Q: What is the target, and where does the binder sit on it?

A: It is a bacterial molybdopterin synthase catalytic subunit. The site is an exposed strand and the helices beside it, which a 73-residue minibinder meets with a strand and a helix of its own.

Q: Here is the target sequence: MAALVEKVKKHPDYRKAGMILCHNGVVRETSSDGKTPVAGLVVTVDHEKLRQVIEKHRQMPGIIEVLAEIAENRRLAVGDDIMFLVVAGDVRANVFNAMRSLLDEVKATVTAKKEEPA

And here is the starting binder: NMVKVSIDDKDEGKYSIFYVFKDGGPKDPKNDAEYEELIRDTVNTFGPKLSKKEKEKAVEEGKEFVREYLKNQ

Co-folded model of the target and the binder:
């Protein structure tokens, strides 16, 4: 997370940023159905989709930078970091819009999860 | 990190939302009003499926995080 924030601070247009918003997703102890205990998780990433989604969100009003780091292709334990998303922009409303949209689209089109039941 | 909101929802996932203030952020650990609106807006935006009780818990935890953060400055 800190390294991504430092990248944002080095952006040529950083002076225009009013807000840096960070998302840190972690492995839940129960599956997405809410009922099955989880022992582990492997995430795969469609990198062409990720590139497209990031560039799309960089073009949203008031957005200065969008960065993502996703723990892919290895077994994650409960409580391990799945991903970090960072959005920097001019004002809260624009940053919130972009982060909400980014989260939904990454989960829907970029990542696939394979859960290992406990 | 100046403000952190934590959310755990079976549909949305388990995650934290952090703010990094360019101009220093909250300064007084005894004045929740400086950042309470931000915390509530965050919970409503990123935890929309949480119950009213769960949202209030997330808001209170966010306020406590800021208080502890400021104590350790």
């Amino acid at each position: 997370m800190a390294a991504l924030v430092e990248k944002v601070k080095k952006h040529p247009d950083y002076r225009k940023a009013g807000m840096i918003l960070c998302h840190n997703g972690v492995v839940r102890e129960t599956s997405s159905d809410g009922k099955t205990p989880v022992a582990g998780l492997v995430v795969t990433v469609d990198h062409e989709k990720l590139r497209q989604v990031i560039e799309k969100h960089r073009q949203m009003p008031g957005i200065i930078e969008v960065l993502a780091e996703i723990a892919e292709n290895r077994r994650l334990a409960v409580g391990d970091d799945i991903m970090f998303l960072v959005v920097a922009g001019d004002v809260r409303a624009n940053v919130f819009n972009a982060m909400r949209s980014l989260l939904d689209e990454v989960k829907a089109t970029v990542t696939a999860k394979k859960e290992e039941p406990a | 990190n100046m403000v952190k909101v934590s959310i755990d929802d079976k549909d949305e996932g388990k995650y934290s939302i952090f703010y990094v203030f360019k101009d220093g952020g909250p300064k007084d650990p005894k004045n929740d009003a400086e950042y309470e609106e931000l915390i509530r807006d965050t919970v409503n935006t990123f935890g929309p499926k949480l119950s009213k009780k769960e949202k209030e818990k997330a808001v209170e935890e966010g306020k406590e995080f800021v208080r502890e953060y400021l104590k350790n400055q």

How should I read the comparisons?

A: All structures and outcomes here are computed predictions, not measurements, and real binding may differ. Each variant is compared with the parent, meaning the best design up to that point.

Q: What does E12L/F18R do? The binder's Glu12 forms salt bridges with target Arg100 and Lys107, while its Phe18 rests against target Cys22.

A: The pair is predicted to be tolerated, with no real change, so the parent stays. Leu12 hardly reaches the target, and Arg18 keeps the backbone hydrogen bond to target Cys22 without the packing. Losing the salt bridges may be offset by removing a negative charge near target Asp104.

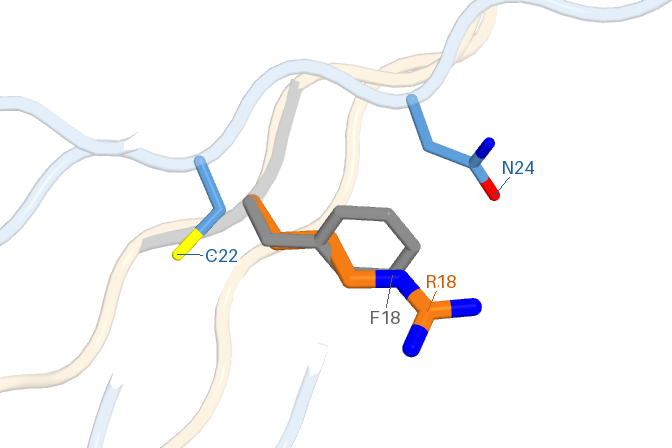
F18R beside target Cys22 and Asn24, with the old side chain gray, the new one orange and target residues blue. Dashes in these pictures mark polar contacts in a single prediction; some don't hold up in repeat predictions, and the text doesn't count them.

Q: And D41Q/F46I? On the binder's first helix, Asp41 pairs with target Arg92 and touches Phe96, and Phe46 lies among target Leu21, Phe96, Met99, Arg100 and Leu103.

A: This is predicted to be severely damaging. Gln41 trades the salt bridge for a hydrogen bond, and binder Glu37 also loses its bridge to target Arg92. Ile46 makes only a backbone hydrogen bond to target Arg100. Vacating that largely hydrophobic patch is a likely cause, though the swaps are not separated.

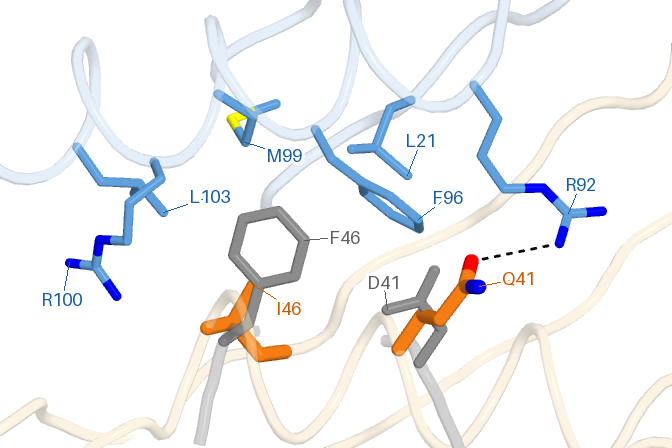
F46I and D41Q with target Leu21, Arg92, Phe96, Met99, Arg100 and Leu103.

Q: What about F46A alone, at that same patch?

A: It too is predicted to be severely damaging. Ala46 only grazes target Arg100, and binder Lys10, Lys22 and Glu37 lose contacts elsewhere. A methyl group cannot fill the space of the ring, which probably anchors the helix.

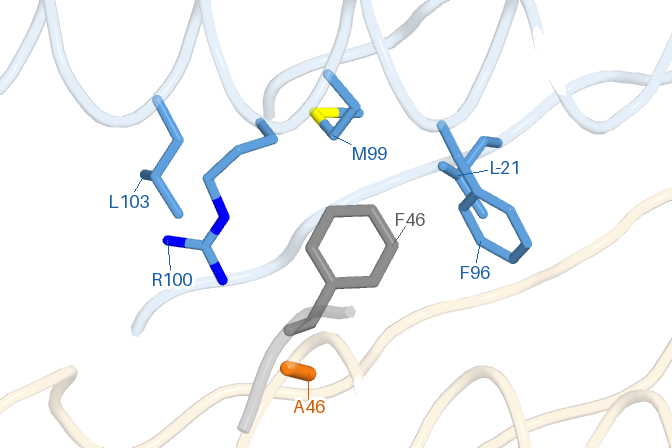
F46A facing target Leu21, Phe96, Met99, Arg100 and Leu103.

Q: How does D41E fare, given Asp41's contacts with target Arg92 and Phe96?

A: The swap is predicted to be tolerated, without a gain, and is not kept. Glu41 preserves both the salt bridge and the packing, so either length of acid seems to fit.

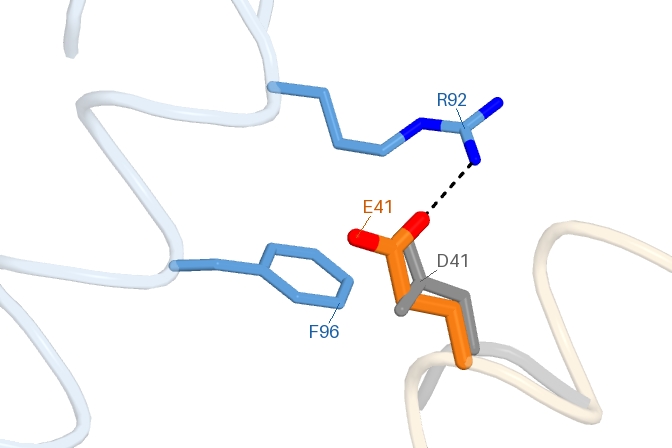
D41E next to target Arg92 and Phe96.

Q: What about V20M/K27E? The binder's Val20 pairs through its backbone with target Ile20, and its loop residue Lys27 has no lasting contact.

A: The variant is predicted to be advantageous and becomes the parent. Met20 keeps the pairing and reaches target Val5. Glu27 settles against target Gly18 and Val91 and hydrogen-bonds to the backbone of Arg92, although binder Glu37 loses its salt bridge there. The longer hydrophobic side chain, the newly engaged loop or both could be responsible.

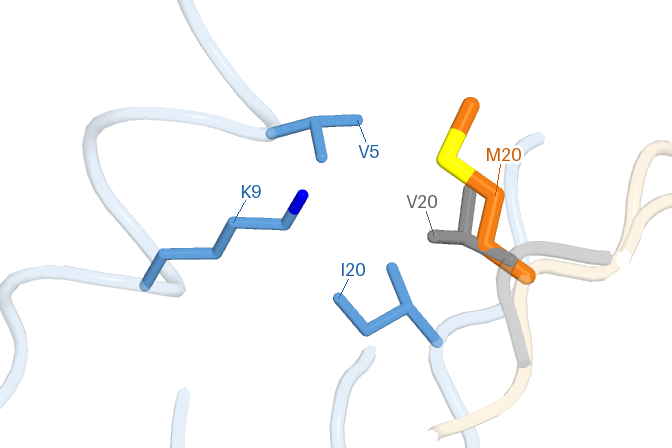
V20M with target Val5, Lys9 and Ile20.

Q: And L70K? Leu70 is on the binder's second helix and makes no stable contact with the target.

A: That is predicted to be damaging. Lys70 makes none either, and binder Glu27 even gains a salt bridge to target Arg92, so the contacts do not explain it. Leucine may support the binder's own fold.

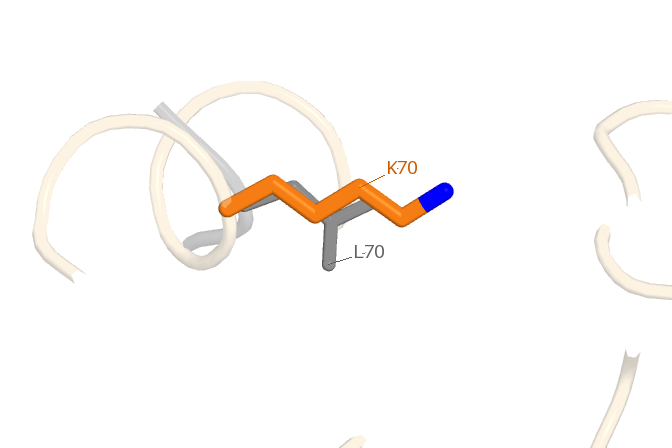
L70K, with no target residue near enough to draw.

Q: What happens with E12F/F18G? Glu12 bridges to target Arg100 and Lys107, and in this parent Phe18 touches target Met1 and pairs with Cys22.

A: Both together are predicted to be tolerated, leaving the parent in place. Phe12 exchanges the salt bridges for packing against target Leu103 and Lys107. Gly18 retains the backbone bond, which suggests that the main chain matters most there.

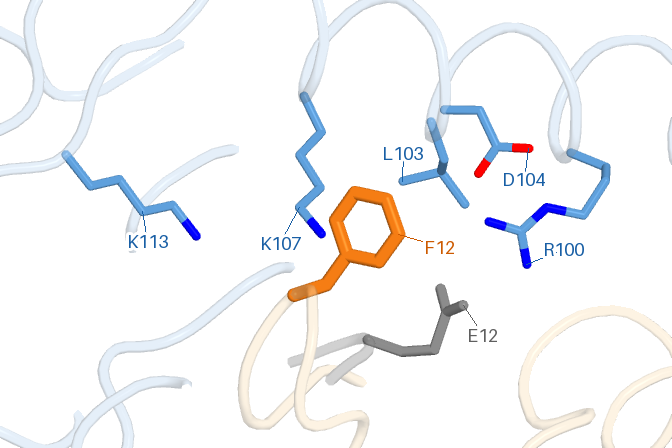
E12F near target Arg100, Leu103, Asp104 and Lys107.

Q: And F21L, in the loop where Phe21 leans on target Met19?

A: It is predicted to be tolerated, about level with the parent, and is not carried forward. Leu21 touches the same methionine, so an aromatic ring appears unnecessary.

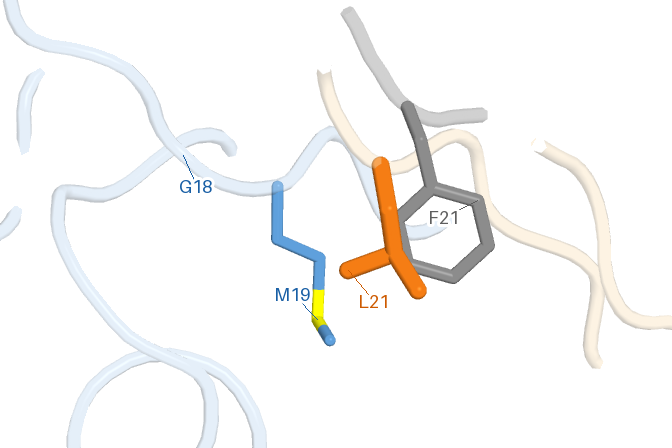
F21L beside target Gly18 and Met19.

Q: How about E27D/T45D? Glu27 contacts target Gly18, Val91 and Arg92, while Thr45 lies against target Phe96 and Arg100.

A: The combination is predicted to be highly damaging. Asp27 stays engaged and adds a salt bridge to target Arg92. Asp45 keeps its backbone bond to target Arg100 but loses its packing, and binder Glu12 loses its bridge to that arginine. A charge at the rim of the hydrophobic patch is the likelier problem, though neither swap is isolated.

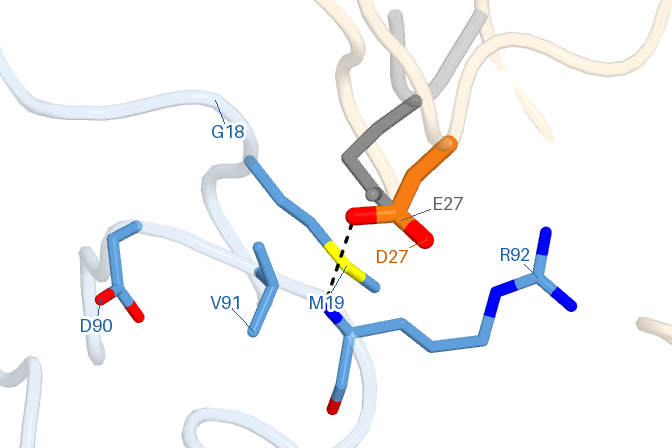
E27D among target Gly18, Met19, Asp90, Val91 and Arg92.

Q: What does M20K do, where Met20 touches target Val5 and pairs with Ile20?

A: Lysine here is predicted to be damaging. The binder shifts, and Lys20 bonds to the backbone of target Ala17 and Gly18. Binder Lys14 now pairs with target Asn24 in place of Val26. A charge may suit this hydrophobic spot so poorly that the strand slips out of register.

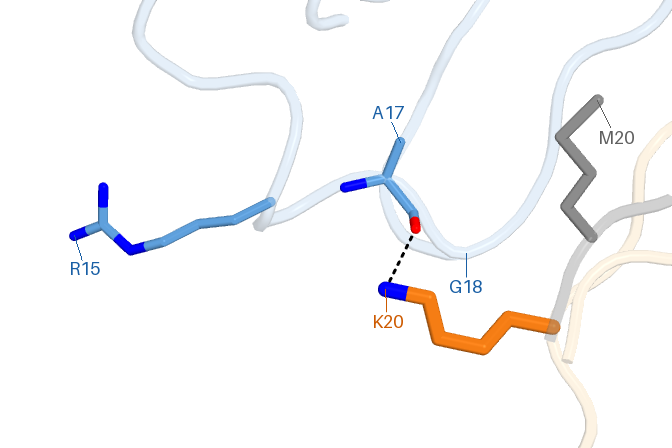
M20K with target Arg15, Ala17 and Gly18, the old binder overlaid on the new pose.

Q: And D8V/F46Q? Asp8 forms a salt bridge with target Arg28, and Phe46 occupies the hydrophobic patch.

A: This variant is predicted to be damaging. Val8 touches target Arg28 without the charge pairing. Gln46 contacts target Met99 and bonds to the backbone of Phe96, while binder Glu12 loses its bridge to target Arg100. Glutamine seems to replace only part of the ring's packing, though the Asp8 swap may contribute.

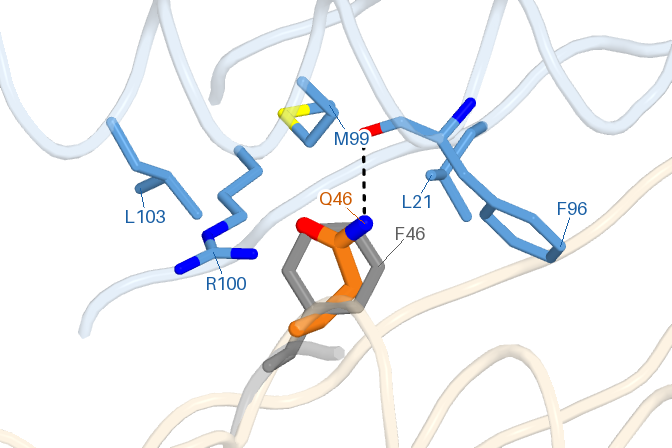
F46Q facing target Leu21, Phe96, Met99, Arg100 and Leu103.

Q: What about Y15F/G47A? Tyr15 rests on target His23, and Gly47, in a binder loop, has no persistent contact.

A: These swaps are predicted to be advantageous, and both enter the parent. Phe15 still rests on target His23 and Ala47 gains no contact, so the interface offers no clear explanation. Alanine might stiffen the loop, or the tyrosine hydroxyl might be unhelpful.

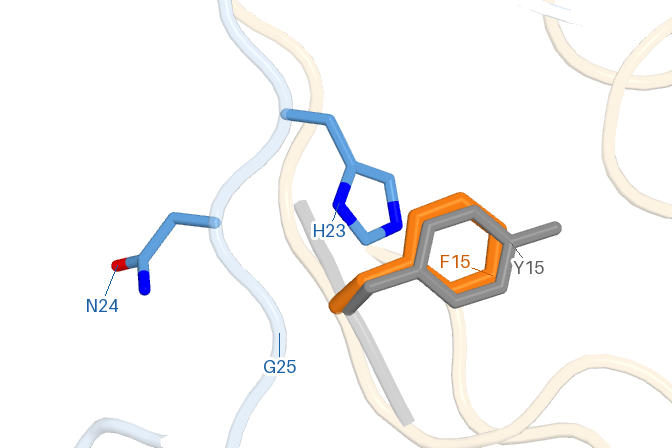
Y15F alongside target His23, Asn24 and Gly25.

Q: How does K14W/E27K fare? Lys14 pairs with target Val26 and packs against it and Arg28, while Glu27 meets target Gly18, Val91 and Arg92.

A: It is predicted to be damaging. Trp14 keeps the old contacts and adds target Gly79, but Lys27 disengages. A positive charge near target Arg92 is a plausible cause.

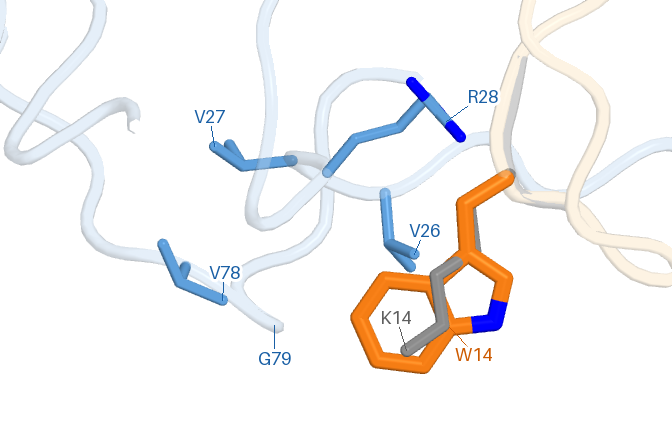
K14W with target Val26, Arg28 and Gly79.

Q: And I17T/E27K? Ile17 lies against target Leu21 and His23, and Glu27 has those same loop contacts.

A: This pair is also predicted to be damaging. Thr17 only brushes target Leu21 and Cys22, and Lys27 again lets go. Either the reduced hydrophobic packing or the released loop could account for it.

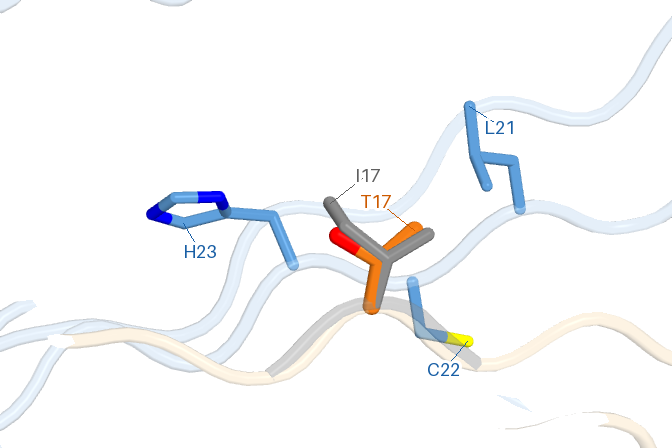
I17T beside target Leu21, Cys22 and His23.

Q: What of F15Y/E27K, with Phe15 on target His23 and Glu27 by target Val91 and Arg92?

A: Restoring these starting residues is predicted to be damaging. Tyr15 keeps the histidine contact, while Lys27 loses the loop's hold. E27K recurs in these damaging variants, which points toward position 27, but it never appears alone.

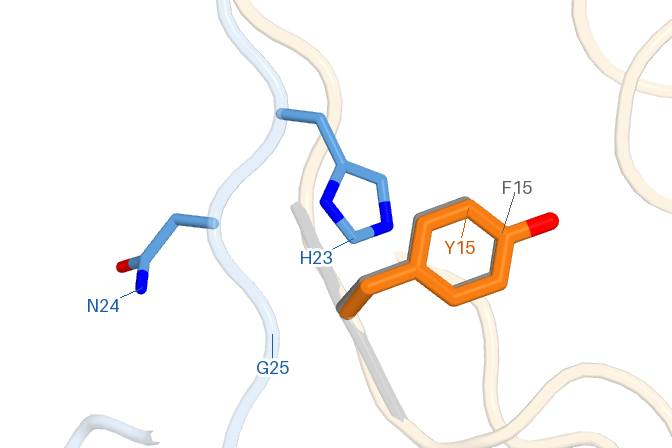
F15Y alongside target His23, Asn24 and Gly25.

Q: What does Y19V do? Tyr19, on the binder's pairing strand, touches target Met19, Leu21 and Phe96.

A: Valine is predicted to be advantageous and joins the parent. Val19 touches only target Met19, and target Phe96 now meets binder Thr42 and Phe46 in place of Leu38 and Asp41. The smaller side chain may let the helix settle better, and valine's branched shape generally suits strands.

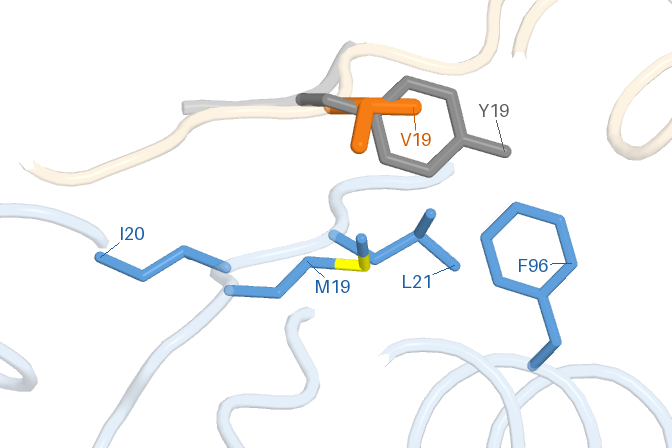
Y19V with target Met19, Ile20, Leu21 and Phe96.

Q: And I17W/F46N? Ile17 contacts target Leu21 and His23, and Phe46 sits in the neighboring patch.

A: Together they are predicted to be severely damaging. Trp17 extends to target Met99 and Leu103 and hydrogen-bonds to His23, but Asn46 makes only a backbone bond to target Arg100. A ring reaching in from the strand apparently cannot make up for the one lost from the helix.

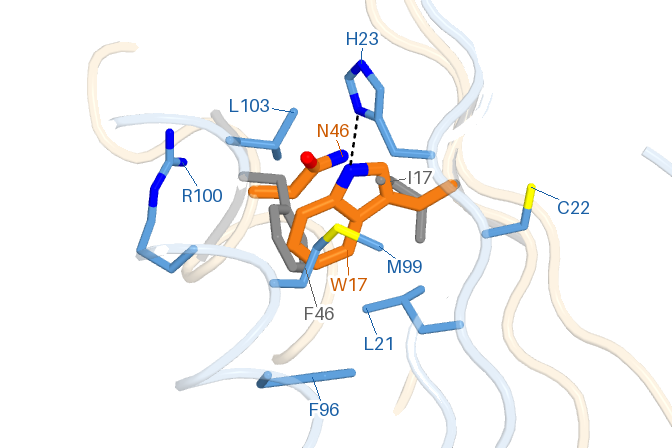
I17W and F46N among target Leu21, His23, Phe96, Met99, Arg100 and Leu103.

Q: How about K10W, where the binder's Lys10 just skims target Arg28 and Ser32?

A: It is predicted to be tolerated, making little difference, and is not kept. Trp10 also only skims that target loop, probably too loosely for its bulk to matter.

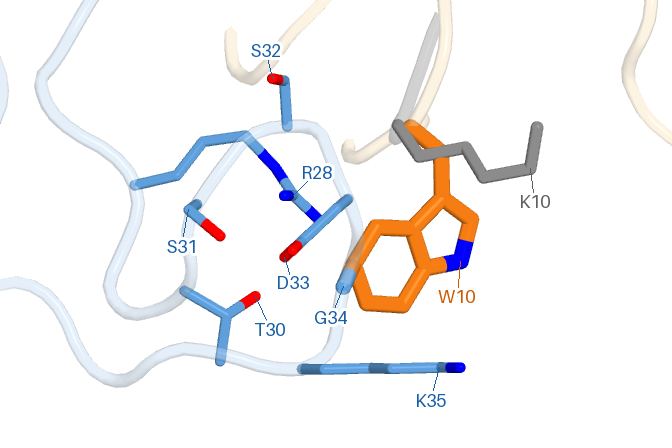
K10W near target Arg28, Ser32, Asp33 and Gly34.

Q: Which design is best overall?

A: The one carrying Y15F/Y19V/V20M/K27E/G47A, a set predicted to be strongly advantageous over the start. Its modelled interface is confident, and its sequence is: NMVKVSIDDKDEGKFSIFVMFKDGGPEDPKNDAEYEELIRDTVNTFAPKLSKKEKEKAVEEGKEFVREYLKNQ

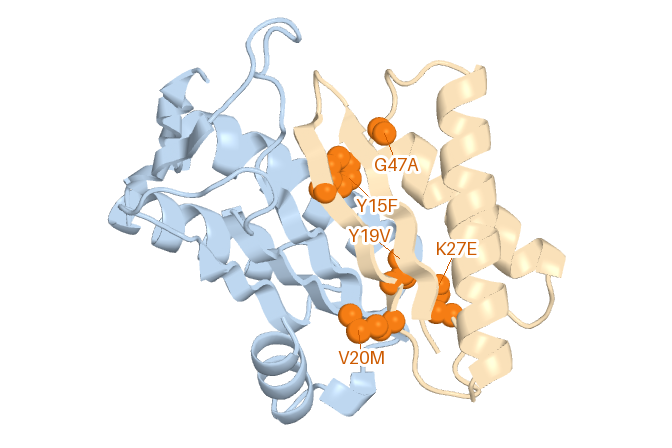
The final complex, with the target pale blue, the binder pale orange and side chains that differ from the start as orange spheres.

Q: So what does this target want from a binder?

A: The predictions favor a strand whose positions 14, 16, 18 and 20 pair with the backbone of target Val26, Asn24, Cys22 and Ile20. Along it they favor hydrophobic side chains: Phe15, Ile17, a compact Val19 and Met20 reaching target Val5.

The clearest preference is for binder Phe46 in the patch around target Leu21, Phe96, Met99 and Leu103, with Thr45 beside it. Near target Arg92, the favored design places acids, with glutamate at binder position 27 and either acid at 41. Phe15 and Ala47 are supported only as a pair, and the gain from Met20 and Glu27 is likewise shared.

Binder positions 10, 12, 18 and 21 accept the swaps tried. The predictions argue against smaller or polar residues at 46, lysine at 20 or 70 and, less certainly, lysine at 27, aspartate at 45 and threonine at 17.